Biochemist: The target is the enamine deaminase RidA from Actinomycetota: MEPADLPPSPHTLVNPPELGPTPGFSHAVVPAPGRAVHLAGQIASGPGGTLVARDLPDQFGVALDNVVTALRACGGAPEHLVSLTIYTTDVPGYRSAAREIGRAYRARLGRHYPAMALLGVTDLFEPGALVELVGAAVIPDSGPGGTSA

The starting nanobody, numbered sequentially along its chain, is: EVQLVESGGGLVQPGGSLRLSCAASGFTSSNYIMAWFRQAPGKEREGVSGIYTVDGSTYYADSVKGRFTISSDNAKNTVYLQMNSLRPEDTAVYYCARGPIMFVFDLDEEDFPYWGKGTLVTVSS

Predicted complex (target, then binder):
Amino acid sequence: MEPADLPPSPHTLVNPPELGPTPGFSHAVVPAPGRAVHLAGQIASGPGGTLVARDLPDQFGVALDNVVTALRACGGAPEHLVSLTIYTTDVPGYRSAAREIGRAYRARLGRHYPAMALLGVTDLFEPGALVELVGAAVIPDSGPGGTSA
Amino acid sequence: EVQLVESGGGLVQPGGSLRLSCAASGFTSSNYIMAWFRQAPGKEREGVSGIYTVDGSTYYADSVKGRFTISSDNAKNTVYLQMNSLRPEDTAVYYCARGPIMFVFDLDEEDFPYWGKGTLVTVSS
Repeated sequence: MEPADLPPSPHTLVNPPELGPTPGFSHAVVPAPGRAVHLAGQIASGPGGTLVARDLPDQFGVALDNVVTALRACGGAPEHLVSLTIYTTDVPGYRSAAREIGRAYRARLGRHYPAMALLGVTDLFEPGALVELVGAAVIPDSGPGGTSA
Repeated sequence: EVQLVESGGGLVQPGGSLRLSCAASGFTSSNYIMAWFRQAPGKEREGVSGIYTVDGSTYYADSVKGRFTISSDNAKNTVYLQMNSLRPEDTAVYYCARGPIMFVFDLDEEDFPYWGKGTLVTVSS
């Protein structure tokens, strides 16, 4: 899959040098003024509501597609993400597949790295789910100033 | 001062083997990713292999999978690349690189802030 070529994010990605290099995520994101969007957790569910992928990298890709789909339904775009939290039942499996996961990520979000965390959990609610992605975004104001409260 | 020093390069015949070493010093973090990159004459530098030192999880470029093995000795702060069944197209300068833990990872040189000077591997009759 080819990496996505996204517009620059409207948000300010903040990476203090004191915290070290941050390839693959940002320590903080200061959003542009806009509407906050809170996205539900997404797993690799297809249109019928069932899991459509088996291994972790494929599940990650489908879950991320679902995050982007939900955000676009709100009028947003991938570069509007301010945070993305990755929950997995298999942290060692994630590390072993990190190159494939990275390609899946870049195909959808390019080099847009919001504030991120990756956490291992005992289980996810849906049987067979290996990863669940929870995002948040801010869709920048597109109108003239003075219309916001 | 941080330093990565590669060794073990040399001339080898096709089908032969070499073992590269990368000694790290001056780093204070215990959780990191080590990687090998290579640059053949006239080509872009490319990712070869990587390892998460915390649990030994490994990654390989498709072109070397099954022939190369990355490993680490955390007590010695040293990472190794065992290269077997070498081919003339493996001829390159091999670089050791070190980066922080990454949540998304694709052996992209832009993600690695620390680099060694390289060691030359020549595969030729």

All structures and effects here come from computation, not experiment.

In which direction does S30R/F103Y/F105D push predicted binding?

Structural biologist: Downward. In the parent, CDR1's Ser30 makes no steady contact. In CDR3, Phe103 packs against the target's Phe25, Met116, Ala117 and Leu118 and hydrogen-bonds to the Tyr94 backbone, while Phe105 rests on Ala98 and makes a backbone hydrogen bond with Arg99. The variant has no reliable pose, and no single replacement can be blamed.

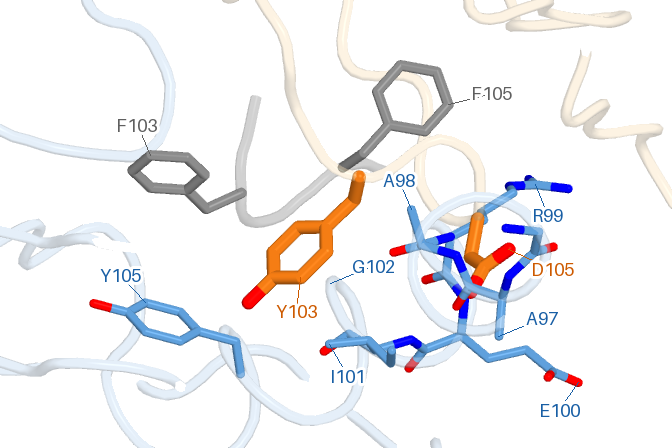
F103Y and F105D laid onto the parent's pose near target residues Ala98, Arg99 and Tyr105, with old side chains gray, new ones orange and the target blue. Each close-up shows one of several predicted models, with close polar atoms joined by dashes; the text follows the consensus of the predictions, so the two can differ.

Biochemist: Is the P100A/F105H/D106E variant predicted to bind worse than the parent?

Structural biologist: No, it is about equivalent. Besides Phe105, this alters CDR3's Pro100, which lies against the target's Pro21 and Pro23, and Asp106, which forms salt bridges with its Arg99 and Arg103. The new pose is too uncertain to show what survives. The parent stays.

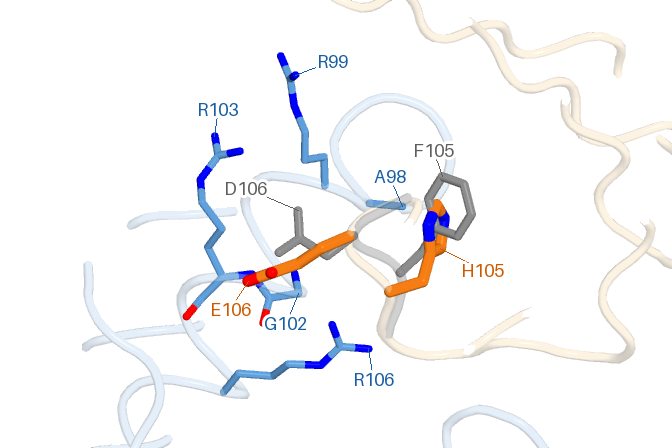
D106E and F105H beside target residues Ala98, Arg99 and Arg103.

Biochemist: Is D111S favourable or unfavourable for binding?

Structural biologist: Neither; it looks neutral in the model. Serine keeps this CDR3 position against the target's Pro23 but loses the salt bridges to Arg106 and Arg111. The binder's Asp106 trades Arg103 for Arg111, so rearrangement may compensate. The parent stays.

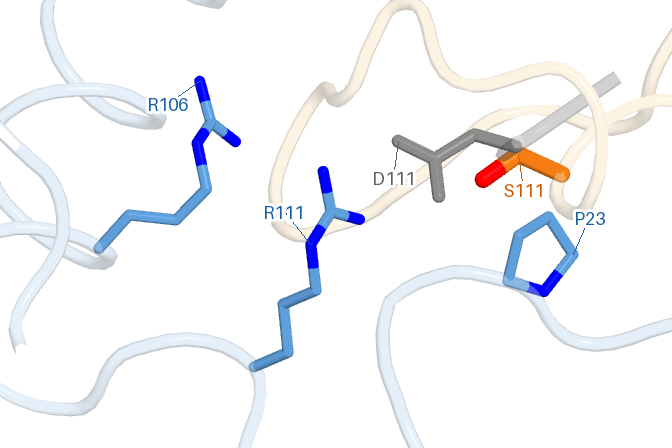
D111S with target residues Pro23, Arg106 and Arg111.

Biochemist: Does Y59R hurt binding?

Structural biologist: Yes, it is predicted to. Tyr59 in CDR2 lies against the target's Ser96 and Ala98, and arginine leaves no dependable pose. A positive charge may be unwelcome near the target's Arg95 and Arg99.

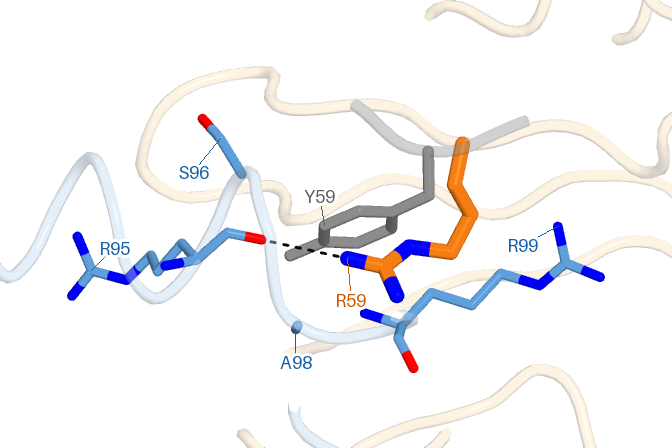
Y59R near target residues Arg95, Ser96, Ala98 and Arg99.

Biochemist: What happens to binding with V54E/F103E/D108N?

Structural biologist: Predicted binding decreases, and the pose is unresolved. In the parent, CDR2's Val54 touches the target's Arg95, and CDR3's Asp108 pairs with its Arg106 and Arg111. Putting a charge into Phe103's hydrophobic site is a plausible cost, but it isn't isolated.

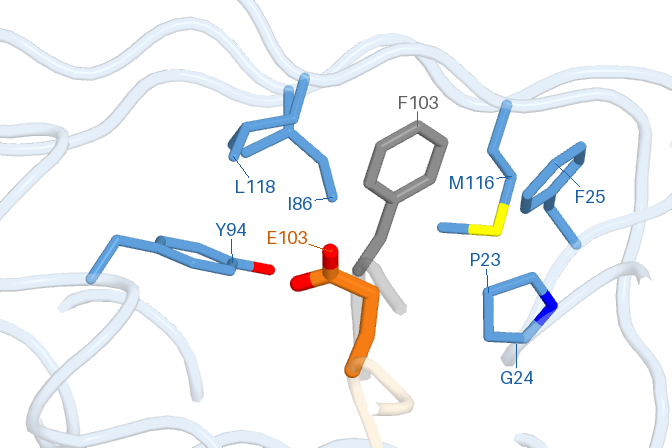
F103E among target residues Phe25, Met116 and Leu118.

Biochemist: Which way does D108E move binding?

Structural biologist: Nowhere; the prediction stays put, and so does the parent. Glutamate keeps the charge that paired with the target's Arg106 and Arg111, but without a trustworthy pose I can't say those bridges persist.

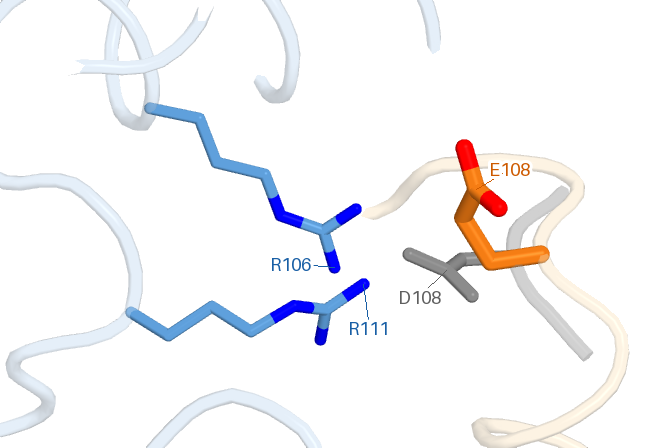
D108E beside target residues Arg106 and Arg111.

Biochemist: Is the V104E variant a worse binder than the parent?

Structural biologist: Yes, it is predicted to be worse. Val104 in CDR3 nestles against the target's Gly24, Tyr105 and Tyr113. No clear pose emerges with glutamate, but burying a carboxylate against those rings would probably be costly.

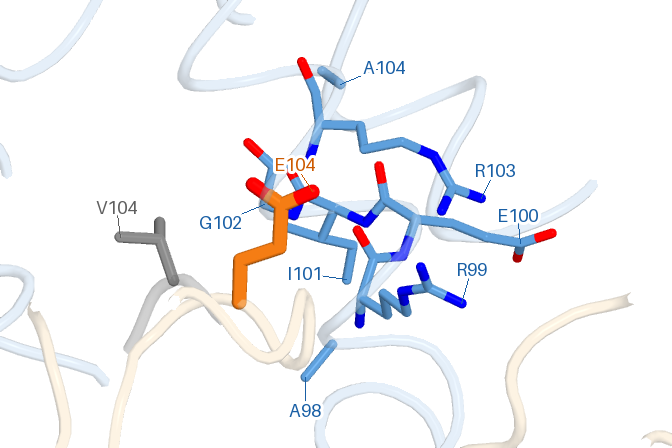
V104E laid onto the parent's pose near target residues Ala98, Ile101 and Gly102.

Biochemist: How would you class Y59F, favourable or unfavourable?

Structural biologist: Favourable in the prediction, so it becomes the parent. Tyrosine packed against the target's Ser96 and Ala98, whereas phenylalanine only grazes Arg95 and Ser96. The contacts don't explain the gain, though shedding the hydroxyl may make the ring easier to bury.

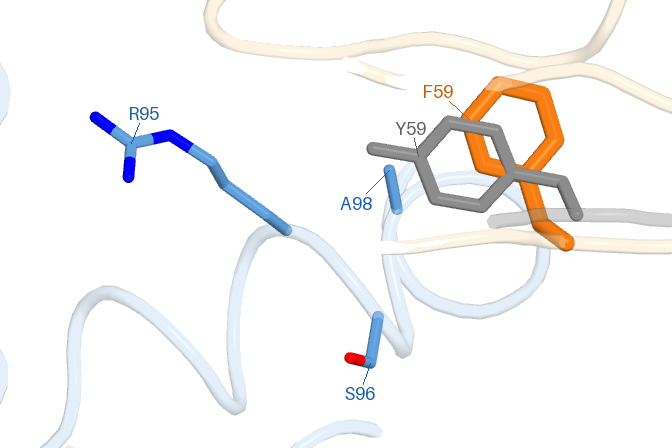
Y59F with target residues Arg95, Ser96 and Ala98.

Biochemist: Does D106R/L107D harm binding?

Structural biologist: No, it is predicted to help greatly, and both replacements carry forward. Previously, the binder's Asp106 paired with the target's Arg99 and Arg103, and Leu107 leaned on Arg99. Now Asp107 bridges to Arg99, while the new arginine packs against the target's Pro23 and Tyr113.

Elsewhere, the binder's Ser57 gains a hydrogen bond to the Pro92 backbone, and Phe105 gains one to the backbone of the target's Arg106. The binder's Asp108 and Glu110 each lose a salt bridge. The loop seems to fit better with its acid moved along one place, but neither replacement can take sole credit.

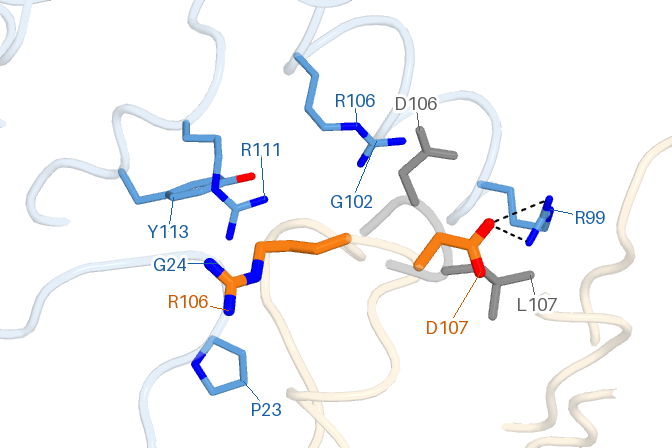
D106R and L107D with target residues Pro23, Arg99 and Tyr113.

Biochemist: Suppose F103L/D108S goes in. What happens to binding?

Structural biologist: Predicted binding holds level, and the parent stays. Leucine keeps the target's Phe25, Met116 and Ala117 and the Tyr94 backbone bond, losing only Leu118, so a smaller hydrophobic group seems adequate. Binder position 108 now has no steady contact as either aspartate or serine.

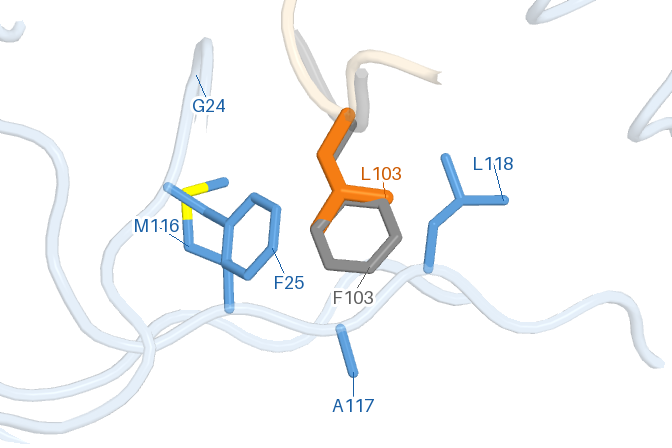
F103L against target residues Phe25, Met116, Ala117 and Leu118.

Biochemist: In which direction does F59Y/F103Y push binding?

Structural biologist: Downward, by the prediction. In the current parent, Phe59 packs against the target's Ala98 and Arg99, while tyrosine keeps only Arg99. Tyr103 retains all of phenylalanine's contacts, and the binder's Val104 gains the target's Met116. That points tentatively to position 59.

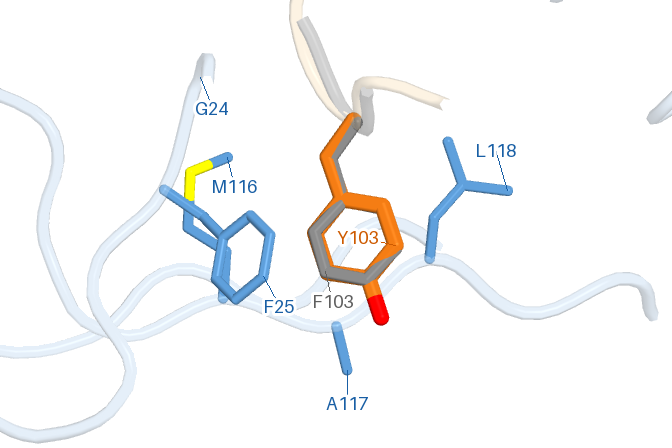
F103Y beside target residues Phe25, Met116 and Leu118.

Biochemist: Does the Y52Q variant bind worse than the parent?

Structural biologist: Yes, far worse in the model. Tyr52 in CDR2 packs against the target's Arg95. Glutamine still touches it and even adds a hydrogen bond to its backbone. However, the binder's Ser57 loses Pro92, Phe59 loses Ala98, and framework Lys65 loses its salt bridge to Glu100. I infer that the ring helps seat this whole side of the nanobody.

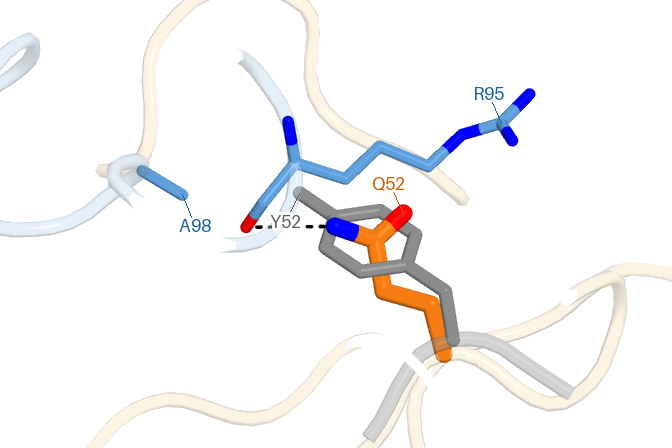
Y52Q with target residues Arg95 and Ala98.

Biochemist: Is F103Y alone favourable or unfavourable?

Structural biologist: Neither; it is computed as neutral, and the parent stays. The hydrophobic contacts and the bond to the target's Tyr94 persist, and Val104 again reaches Met116. This supports F59Y as the cost in the earlier pair.

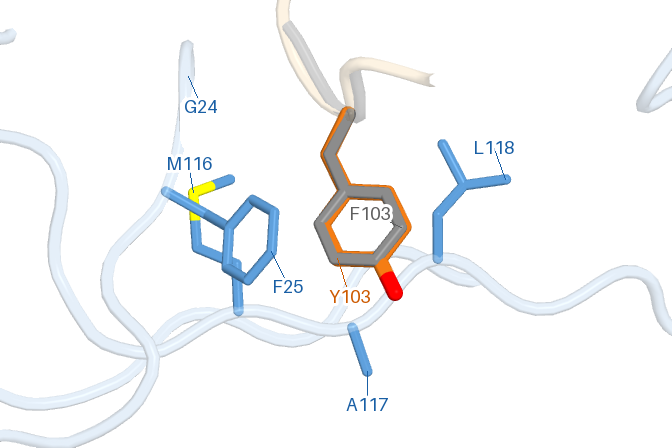
F103Y with target residues Gly24, Phe25, Met116, Ala117 and Leu118.

Biochemist: Does T58A hurt binding?

Structural biologist: No, it is predicted to help, and it joins the parent. This CDR2 position only brushes the target's Ser96, before and after. Val104 picks up Met116, but that also happens with F103Y without benefit, so the contacts leave the gain unexplained.

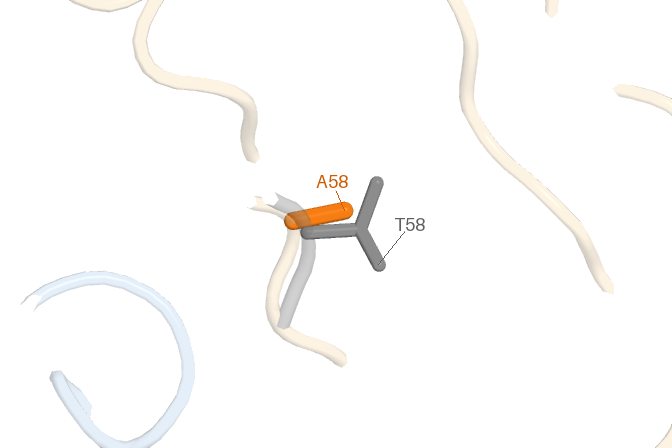
T58A, with no target residue close enough to be drawn.

Biochemist: What happens to binding on introducing M102A/F105Y/E109P?

Structural biologist: Predicted binding increases, and all three CDR3 replacements are kept. Ala102 touches the target's Pro23 as methionine did. Tyr105 preserves phenylalanine's packing on Ala98 and Arg99 and its bond to the Arg106 backbone. Position 109 makes no steady contact either way. Proline might stiffen the loop, but the contacts reveal no cause.

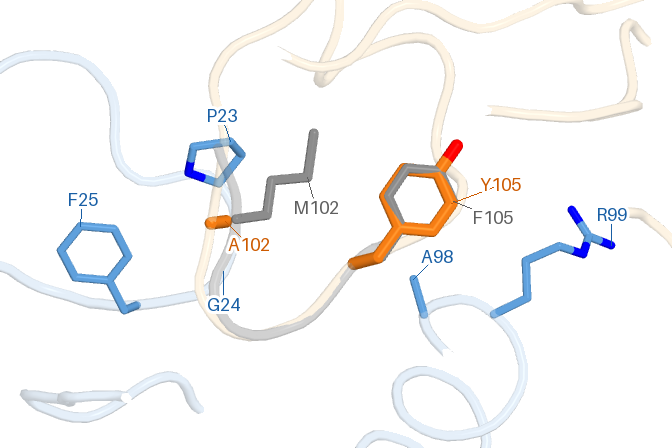
F105Y and M102A near target residues Pro23, Ala98 and Arg99.

Biochemist: Which design comes out best overall?

Structural biologist: The one carrying T58A/Y59F/M102A/F105Y/D106R/L107D/E109P, which has a confidently modelled interface and is predicted to bind far better than the start: EVQLVESGGGLVQPGGSLRLSCAASGFTSSNYIMAWFRQAPGKEREGVSGIYTVDGSAFYADSVKGRFTISSDNAKNTVYLQMNSLRPEDTAVYYCARGPIAFVYRDDPEDFPYWGKGTLVTVSS

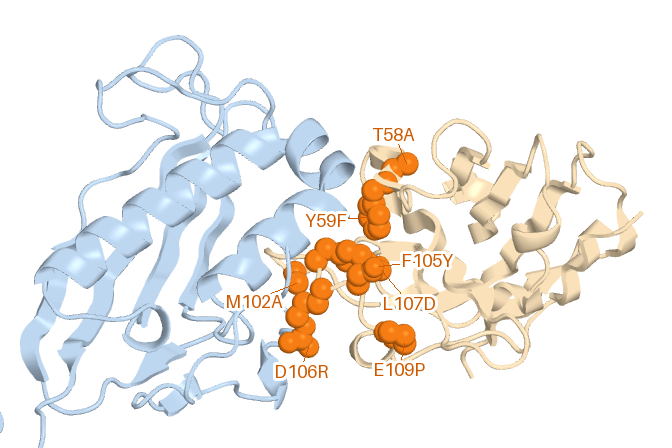
The final complex, with the target pale blue, the binder pale orange and side chains that differ from the start as orange spheres.

Biochemist: What does this target want from a binder?

Structural biologist: The predictions favour hydrophobic packing from CDR3. Binder position 103 takes phenylalanine, tyrosine or apparently leucine against the target's Phe25 and Met116, and Val104 supplies a nonpolar group against its Tyr105 and Tyr113. An aromatic at binder position 105 covers Ala98 and Arg99. Next come arginine at 106, against Pro23 and Tyr113, and aspartate at 107, paired with Arg99, which are favoured as a pair.

In CDR2, they favour Tyr52 against the target's Arg95, phenylalanine at 59 and alanine at 58. The binder's Asp55 and Lys65 add salt bridges to Arg95 and Glu100, though neither is varied.

They argue against glutamine at binder position 52, arginine or tyrosine at 59, and glutamate at 104 and probably 103. Although this surface is rich in arginine, the binder's acids at 108 and 111 look dispensable, so placing a charge well seems to matter more than adding one.